Designing a minibinder against a HEPN domain-containing protein

A tyrosine offers a binder two things at once: a flat ring to lie against and a hydroxyl for hydrogen bonds. One sat among the leucines and charged side chains on the helices of our target, a HEPN domain-containing protein from Gammaproteobacteria.

The target sequence was: MGVPSQEELTQALSTAAKMREQDKDPDHLAKCLLNQHYQLELMNKVVKAAKVYLRSGHGSREHSQLLKAIEQVEQHEHNSTDDLTKRPL

The starting minibinder, 90 residues long, was: NRLDREVERIAEFLANIFGIDEDNYPDYRREIRRLIKEVRKYLKEKGIDSKEEIAREAARFVVERFREKFGFSETDARIAVALAIDIILP

The predicted pose of the binder on its target:
């Protein structure tokens, strides 16, 4: 299966960070992995906040937390792809 | 100036990654201003003036300061430095 274990992911991220530190990433593999992993973590926070909001019966506090999570994704997309795409939420 | 803005962007990004805010870092904004001054002094003492070297050294400096405060692993610190550099050198 293509989903890495937690140990495999940790090793991959550590290796990618070393490649970036040593300026040995000519094909941008480590850059893409690190930044896409961070974006995935932000999206996971949106999923978790959405589940909490739905379980709360659409609570007002939980709604605000979901919006904050979405805003974090939007901010990162803007910083990462500023000249390529603009996706309204 | 530009160096101050870049250090502040790095610090804000790293604080977001590590979940650092005024609740667990009292006087956060004052400490960030002090950190900017320390980074500027360090870079000047080392004669570092290229954009790439500035980004690398500032990211390492800020991450190390947060690591000293919050005890992050060396692996997490290395990942954070790499991510922080990309904010400055897209």
């Amino acid at each position: 299966m293509g989903v890495p274990s937690q140990e495999e992911l940790t090793q991959a991220l550590s290796t990618a960070a070393k490649m970036r530190e040593q300026d040995k990433d000519p094909d941008h593999l480590a850059k893409c992995l690190l930044n896409q992993h961070y974006q995935l973590e932000l999206m996971n926070k949106v999923v978790k906040a959405a589940k909490v909001y739905l379980r709360s019966g659409h609570g007002s506090r939980e709604h605000s937390q979901l919006l904050k999570a979405i805003e974090q994704v939007e901010q990162h997309e803007h910083n990462s792809t500023d000249d390529l795409t603009k996706r309204p939420l | 100036n530009r160096l101050d803005r870049e250090v502040e962007r790095i610090a804000e990004f790293l604080a977001n990654i590590f979940g650092i805010d005024e609740d667990n870092y009292p006087d956060y904004r004052r400490e960030i201003r002090r950190l900017i001054k320390e980074v500027r002094k360090y870079l000047k003492e080392k004669g570092i003036d290229s954009k790439e070297e500035i980004a690398r050294e500032a990211a390492r400096f800020v991450v190390e300061r947060f690591r000293e405060k919050f005890g992050f692993s060396e692996t997490d610190a290395r990942i954070a430095v790499a991510l922080a550099i990309d904010i400055i050198l897209p």

All structures and shifts in binding here were computed from predicted interfaces, and none was measured. Each mutant was made from the best design so far, which I'll call the parent sequence. At the outset, the binder could not be placed reliably on the target.

We began in binder helix 4 with R78Y and D86H: probably a worse binder, by prediction. Two charged side chains gave way to rings. With neither design reliably placed, no contact could explain the result, and the starting sequence stayed.

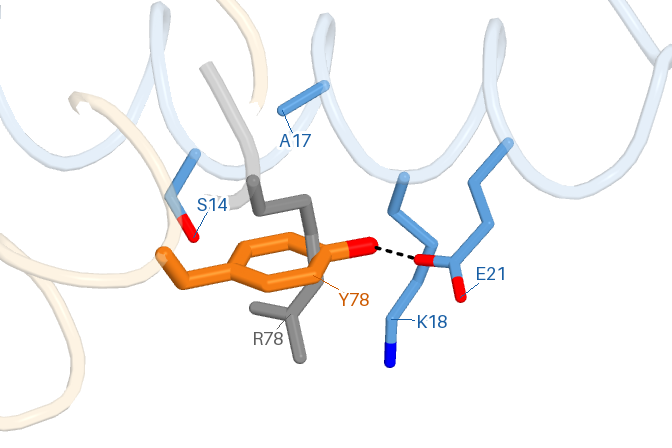
R78Y is shown near target S14, A17, K18 and E21, with the old side chain gray, the new one orange and the target's residues blue. Here and below, any dashes link polar atoms that lie close in one sampled model; the description keeps to bonds found in a majority of the models.

If R78Y was paired with A82E instead, predicted binding was likely to be poorer. Helix 4 lost a positive charge and gained a negative one where a small methyl group had been. The binder's position remained uncertain, so the cause did too.

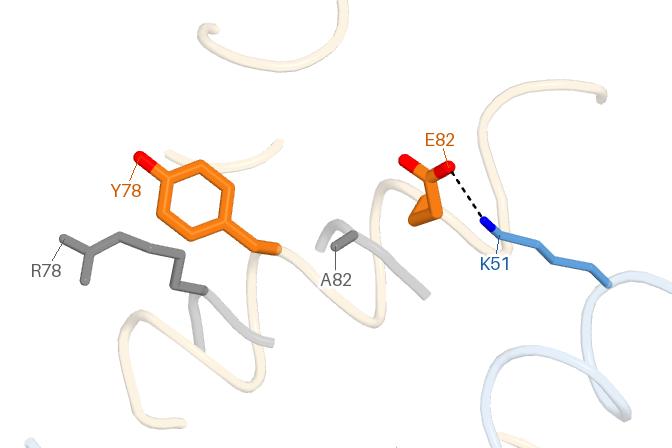
R78Y and A82E are shown with target K51, the old binder laid onto the new pose.

Given I79F in helix 4 and P90L at the binder's tail, the mutant was expected to fall short of the parent sequence in binding. Both changes added hydrophobic bulk, but no dependable interface emerged, and both were dropped.

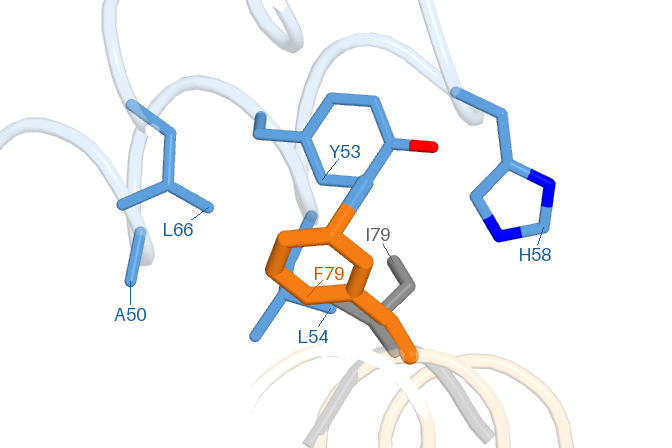
I79F is shown with target A50, Y53, L54, H58 and L66, the old binder laid onto the new pose.

Then came F13W and I17L in helix 1: probably a weaker binder, as modelled. One change enlarged an aromatic ring and the other moved a side chain's branch point. Again there were no trustworthy contacts to interpret.

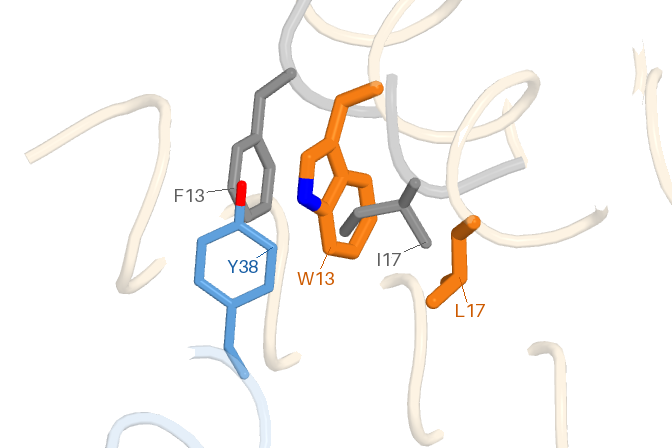
F13W and I17L are shown with target Y38.

If F13L in helix 1 was made with A55R in helix 3, predicted binding was likely to be better. The binder now took up a well-defined position, with its L13 against the target's tyrosine, Y38, and its R55 along target R20, despite their like charges. Perhaps leucine fitted beside the tyrosine more easily than phenylalanine, while arginine supplied reach that alanine lacked. Their shares could not be separated, and both entered the parent sequence.

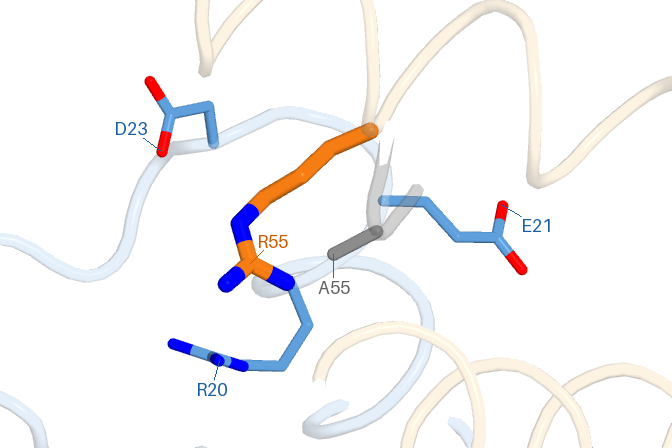
A55R is shown with target R20, E21 and D23, the old binder laid onto the new pose.

Given E12P in helix 1 and E52R in helix 3, the mutant was expected to bind about as well as the parent sequence. Binder R52 kept the contact with target D23 without glutamate's like charge. Binder E12 had grazed target Y38 and Q72, whereas proline grazed only Y38. Nearby, binder R9 lost its salt bridge to target D83, and binder N16 and I17 lost their hydrogen bond and packing, respectively, with Y38. Proline may have disturbed the helix enough to cancel any electrostatic relief. Neither change was kept.

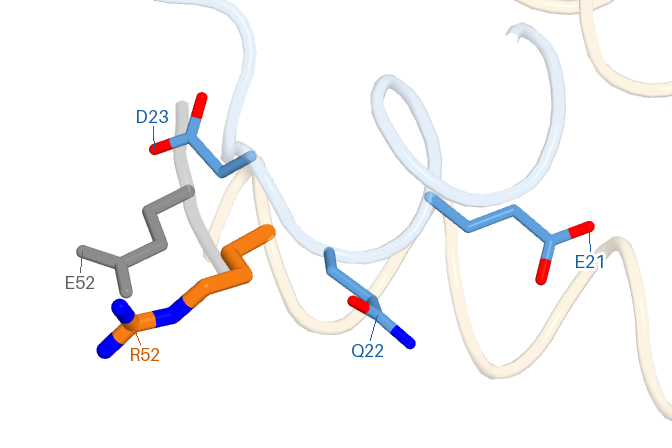
E52R is shown with target E21, Q22 and D23.

Next were E52N and R78N: probably a worse binder, according to the prediction. Binder E52 had lain against target D23, and R78 had formed a salt bridge with target E21. With the two asparagines, the binder's placement became uncertain. Losing that bridge was a plausible cause, though it was not tested alone.

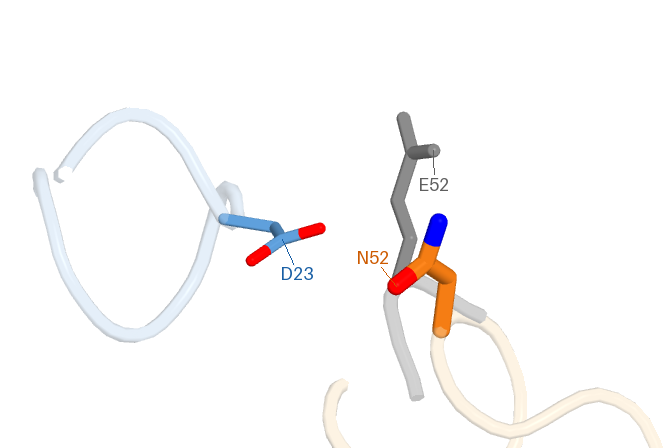
E52N is shown with target D23.

If E12A and E52S were made, modelled binding was likely to improve. Binder S52 still rested against target D23, without pressing one acid against another, and A12 only brushed target Y38. Binder N16 lost its hydrogen bond to that tyrosine, but relief of repulsion, perhaps helped by alanine's preference for helices, may have outweighed the loss. Both changes were carried forward.

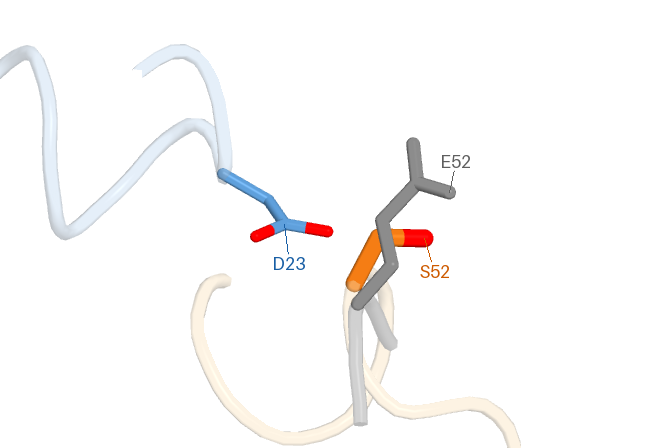
E52S is shown with target D23.

Given R56K in helix 3 and A82L in helix 4, the mutant was expected to fall far short of the parent sequence. Binder R56 had only skimmed target E21, while A82 had sat directly against target A17. Afterwards the binder had no clear resting place. Two facing alanines let helices approach closely, so I would suspect that leucine was too large, although the lysine could have contributed.

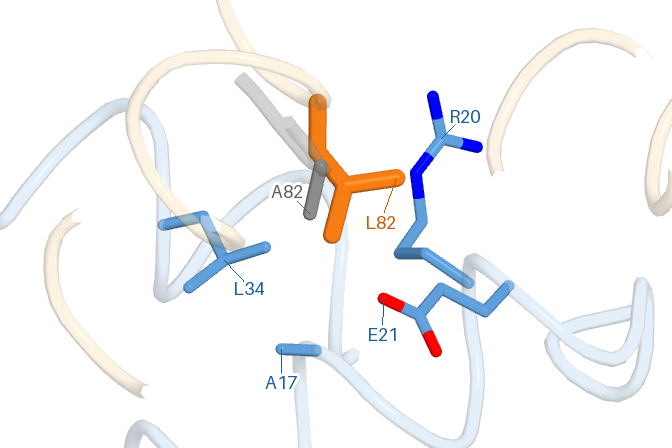
A82L is shown with target A17, R20, E21 and L34.

Then came L35I in binder helix 2 and D49T in a loop: probably a better binder, as computed. Neither position made lasting contact with the target before or after, though binder R55 gained a contact with target D23. A subtle adjustment of the binder's own fold was possible, but the contacts did not really explain the gain. Both changes joined the parent sequence.

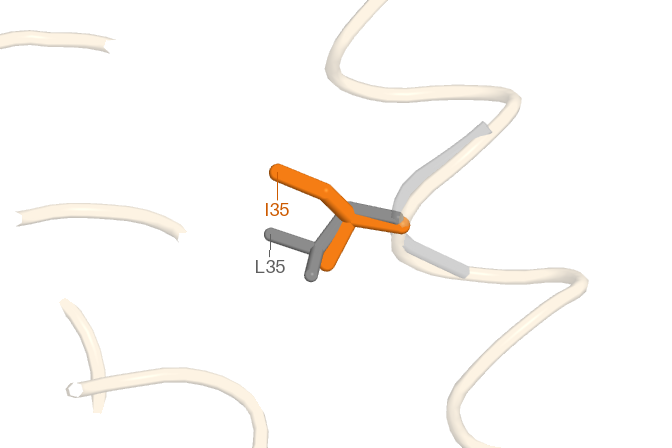
L35I is shown, with no target residue close enough to be drawn.

If S52A and R55I were made in helix 3, predicted binding was likely to be poorer. Alanine still touched target D23 but had no hydroxyl to offer it. Binder R55 had spanned target R20 and D23, whereas isoleucine lay against target E21. The mutant lost ground despite shedding a like-charge pairing and gaining a hydrogen bond from the backbone of binder L13 to target Y38. This suggested that the charged patch preferred polar partners.

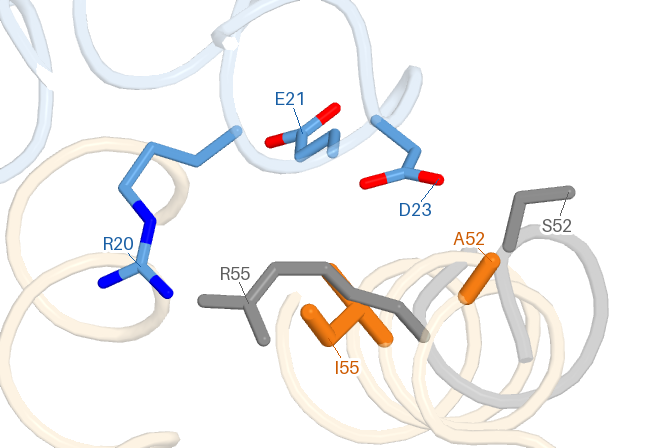
R55I and S52A are shown with target R20, E21 and D23.

Given R55A and L83V, the mutant was expected to bind far more weakly than the parent sequence. Binder R55 had reached target R20 and D23, and L83, in helix 4, had nestled against target L34 and N35. With both shortened, the binder could no longer be placed with confidence, perhaps because two helices lost support at once.

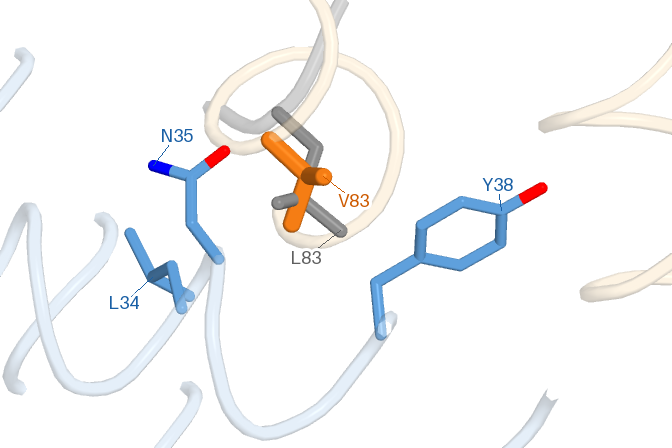
L83V is shown with target L34, N35 and Y38.

Back in helix 1 came L13V and I17L: probably a stronger binder, by prediction. Like their predecessors, both side chains lay against target Y38, and position 17 also met target E41. The difference lay around them. The backbone at binder A12 and V13 now hydrogen-bonded to Y38, and binder N16 both hydrogen-bonded to it and leaned on it. The reshaped pair apparently let the helix settle more snugly around the tyrosine, and both were kept. I17L had earlier lost alongside F13W, a reminder that a change is judged in its context.

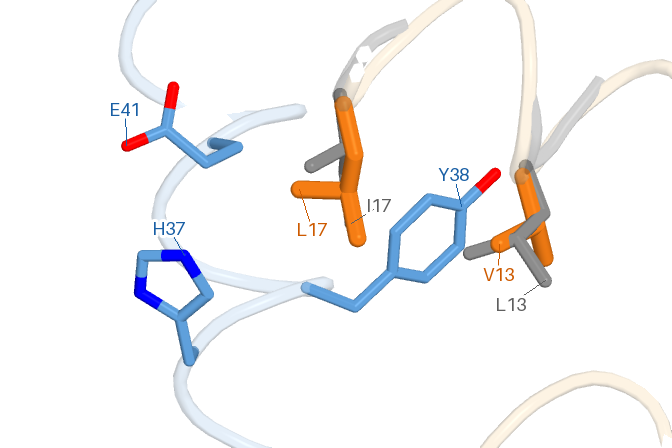
I17L and L13V are shown with target H37, Y38 and E41.

If R78G and I79R were made in helix 4, computed binding was likely to be poorer. Binder R78, though close to the positive target K18, had held target E21 through packing and a salt bridge, while glycine merely brushed target A17. Binder R79 kept isoleucine's contact with target L13 but brought a charge to a hydrophobic neighbour. Moving the arginine along by one residue did not restore the bridge, and glycine may also have loosened the helix.

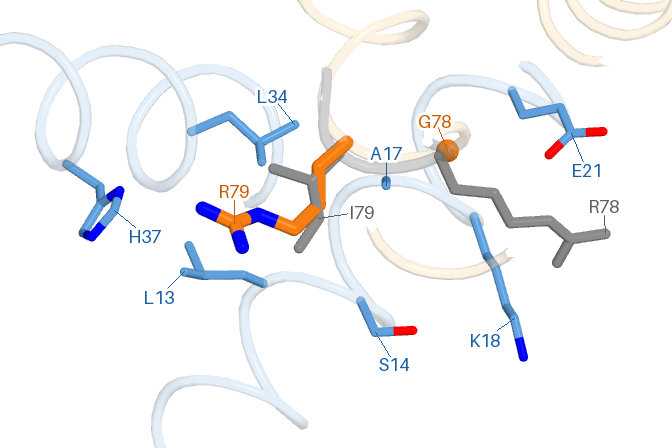
I79R and R78G are shown with target residues including L13, A17, K18 and E21.

Given R9Q and V13I in helix 1, the mutant was expected to roughly equal the parent sequence in binding. Glutamine preserved the contact with target N79 but gave up the salt bridge to target D83. Isoleucine retained valine's packing and backbone hydrogen bond with target Y38. Either the bridge mattered little or isoleucine made up for it. The parent sequence stayed as it was.

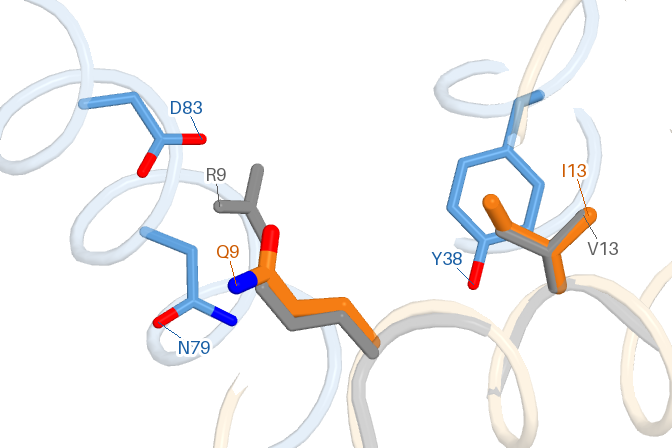
R9Q and V13I are shown with target Y38, N79 and D83.

Next were L17I and, in helix 3, K51Y: probably a worse binder, as modelled. The new tyrosine lay against target D23, which lysine had hardly reached, and binder I17 still met target Y38 and E41. However, binder N16 lost its packing with Y38, as did binder L83 with target N35. Branching close to the backbone at position 17, or the added ring, may have shifted the fit.

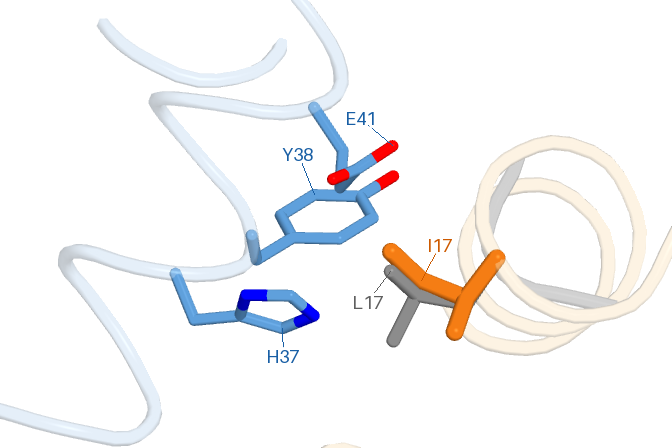
L17I is shown with target H37, Y38 and E41.

If A12N and L17V were made, predicted binding was likely to be weaker. Binder N12 only grazed target Y38 and Q72, and the backbone hydrogen bonds from positions 12 and 13 to Y38 disappeared. The shorter V17 reached Y38 but no longer target E41. Binder A82 picked up target L34, while binder N16 and L83 again lost their packing with Y38 and N35. Together with the previous mutant, this hinted that leucine suited position 17 in this setting, though neither isolated it.

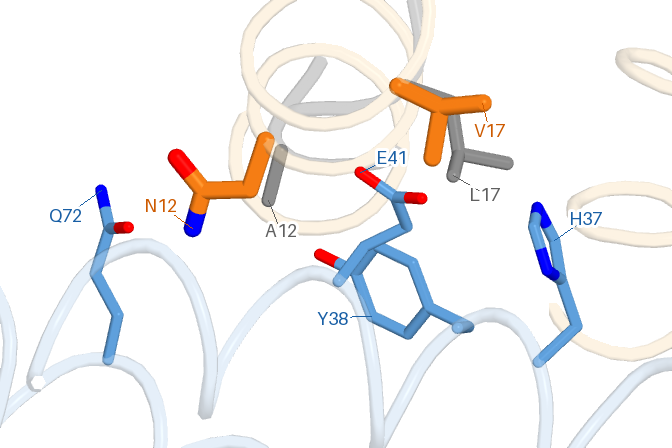
L17V and A12N are shown with target H37, Y38, E41 and Q72.

Given K51E and I79Y, the mutant was expected to fall far below the parent sequence in binding. Binder E51 lost lysine's faint contact with target D23. Where binder I79 had met target L13, tyrosine lay against target L34 and H37 and hydrogen-bonded to the backbone of Y38. Binder L83 gained contact with Y38, and binder N16 traded packing against target K45 for a backbone hydrogen bond. Meanwhile, binder V13 lost its hydrogen bond to Y38, and L17 lost target E41. The larger ring seemed to make new contacts at the expense of the existing fit, though an acid near D23 may also have hurt.

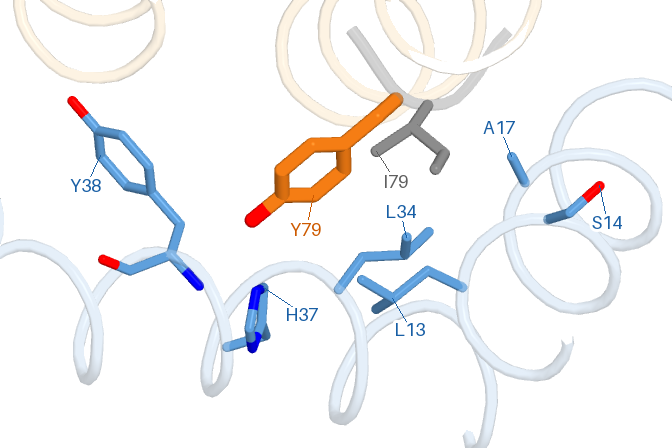
I79Y is shown with target L13, S14, A17, L34, H37 and Y38.

The best design overall was therefore the one reached with L13V and I17L, and it was predicted to bind far better than the start, with a confidently modelled interface. Relative to the starting sequence, it carried E12A, F13V, I17L, L35I, D49T, E52S and A55R.

Its sequence was: NRLDREVERIAAVLANLFGIDEDNYPDYRREIRRIIKEVRKYLKEKGITSKSEIRREAARFVVERFREKFGFSETDARIAVALAIDIILP

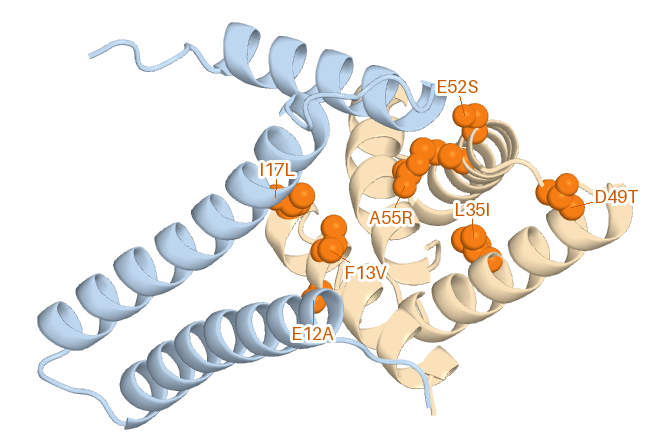
The whole final complex is shown with the target pale blue, the binder pale orange and the side chains that differ from the start as orange spheres.

So what did this target want from a binder? Because changes came in pairs, the preferences at single positions remained inferences. Around target Y38, the predictions favored a closely fitted helix 1, with alanine at 12, a modest aliphatic side chain such as valine or isoleucine at 13, and leucine at 17. This arrangement let the backbone hydrogen-bond to the tyrosine, while binder N16 bonded to target Y38 and Q72 and lay against L42 and K45. The salt bridge from binder R9 appeared more negotiable.

At the target's charged patch, the predictions favored polar partners: a serine at 52, which hydrogen-bonded to target D23 in the final design, a long arginine at 55 spanning target R20, E21 and D23, and an arginine at 78 bridging to E21. Binder A59 also touched E21, and binder D86 paired with R20. Along helix 4, they favored closely sized nonpolar side chains, with isoleucine at 79 against target L13, alanine at 82 against target A17, and leucine at 83 against target L34 and N35.

The predictions argued against large rings at binder positions 13 and 79, bulk at 82, proline at 12, an acid facing target D23, removing the arginine at 78, and shortening 55 and 83 together. They tended to favor new contacts when the rest of the fit survived.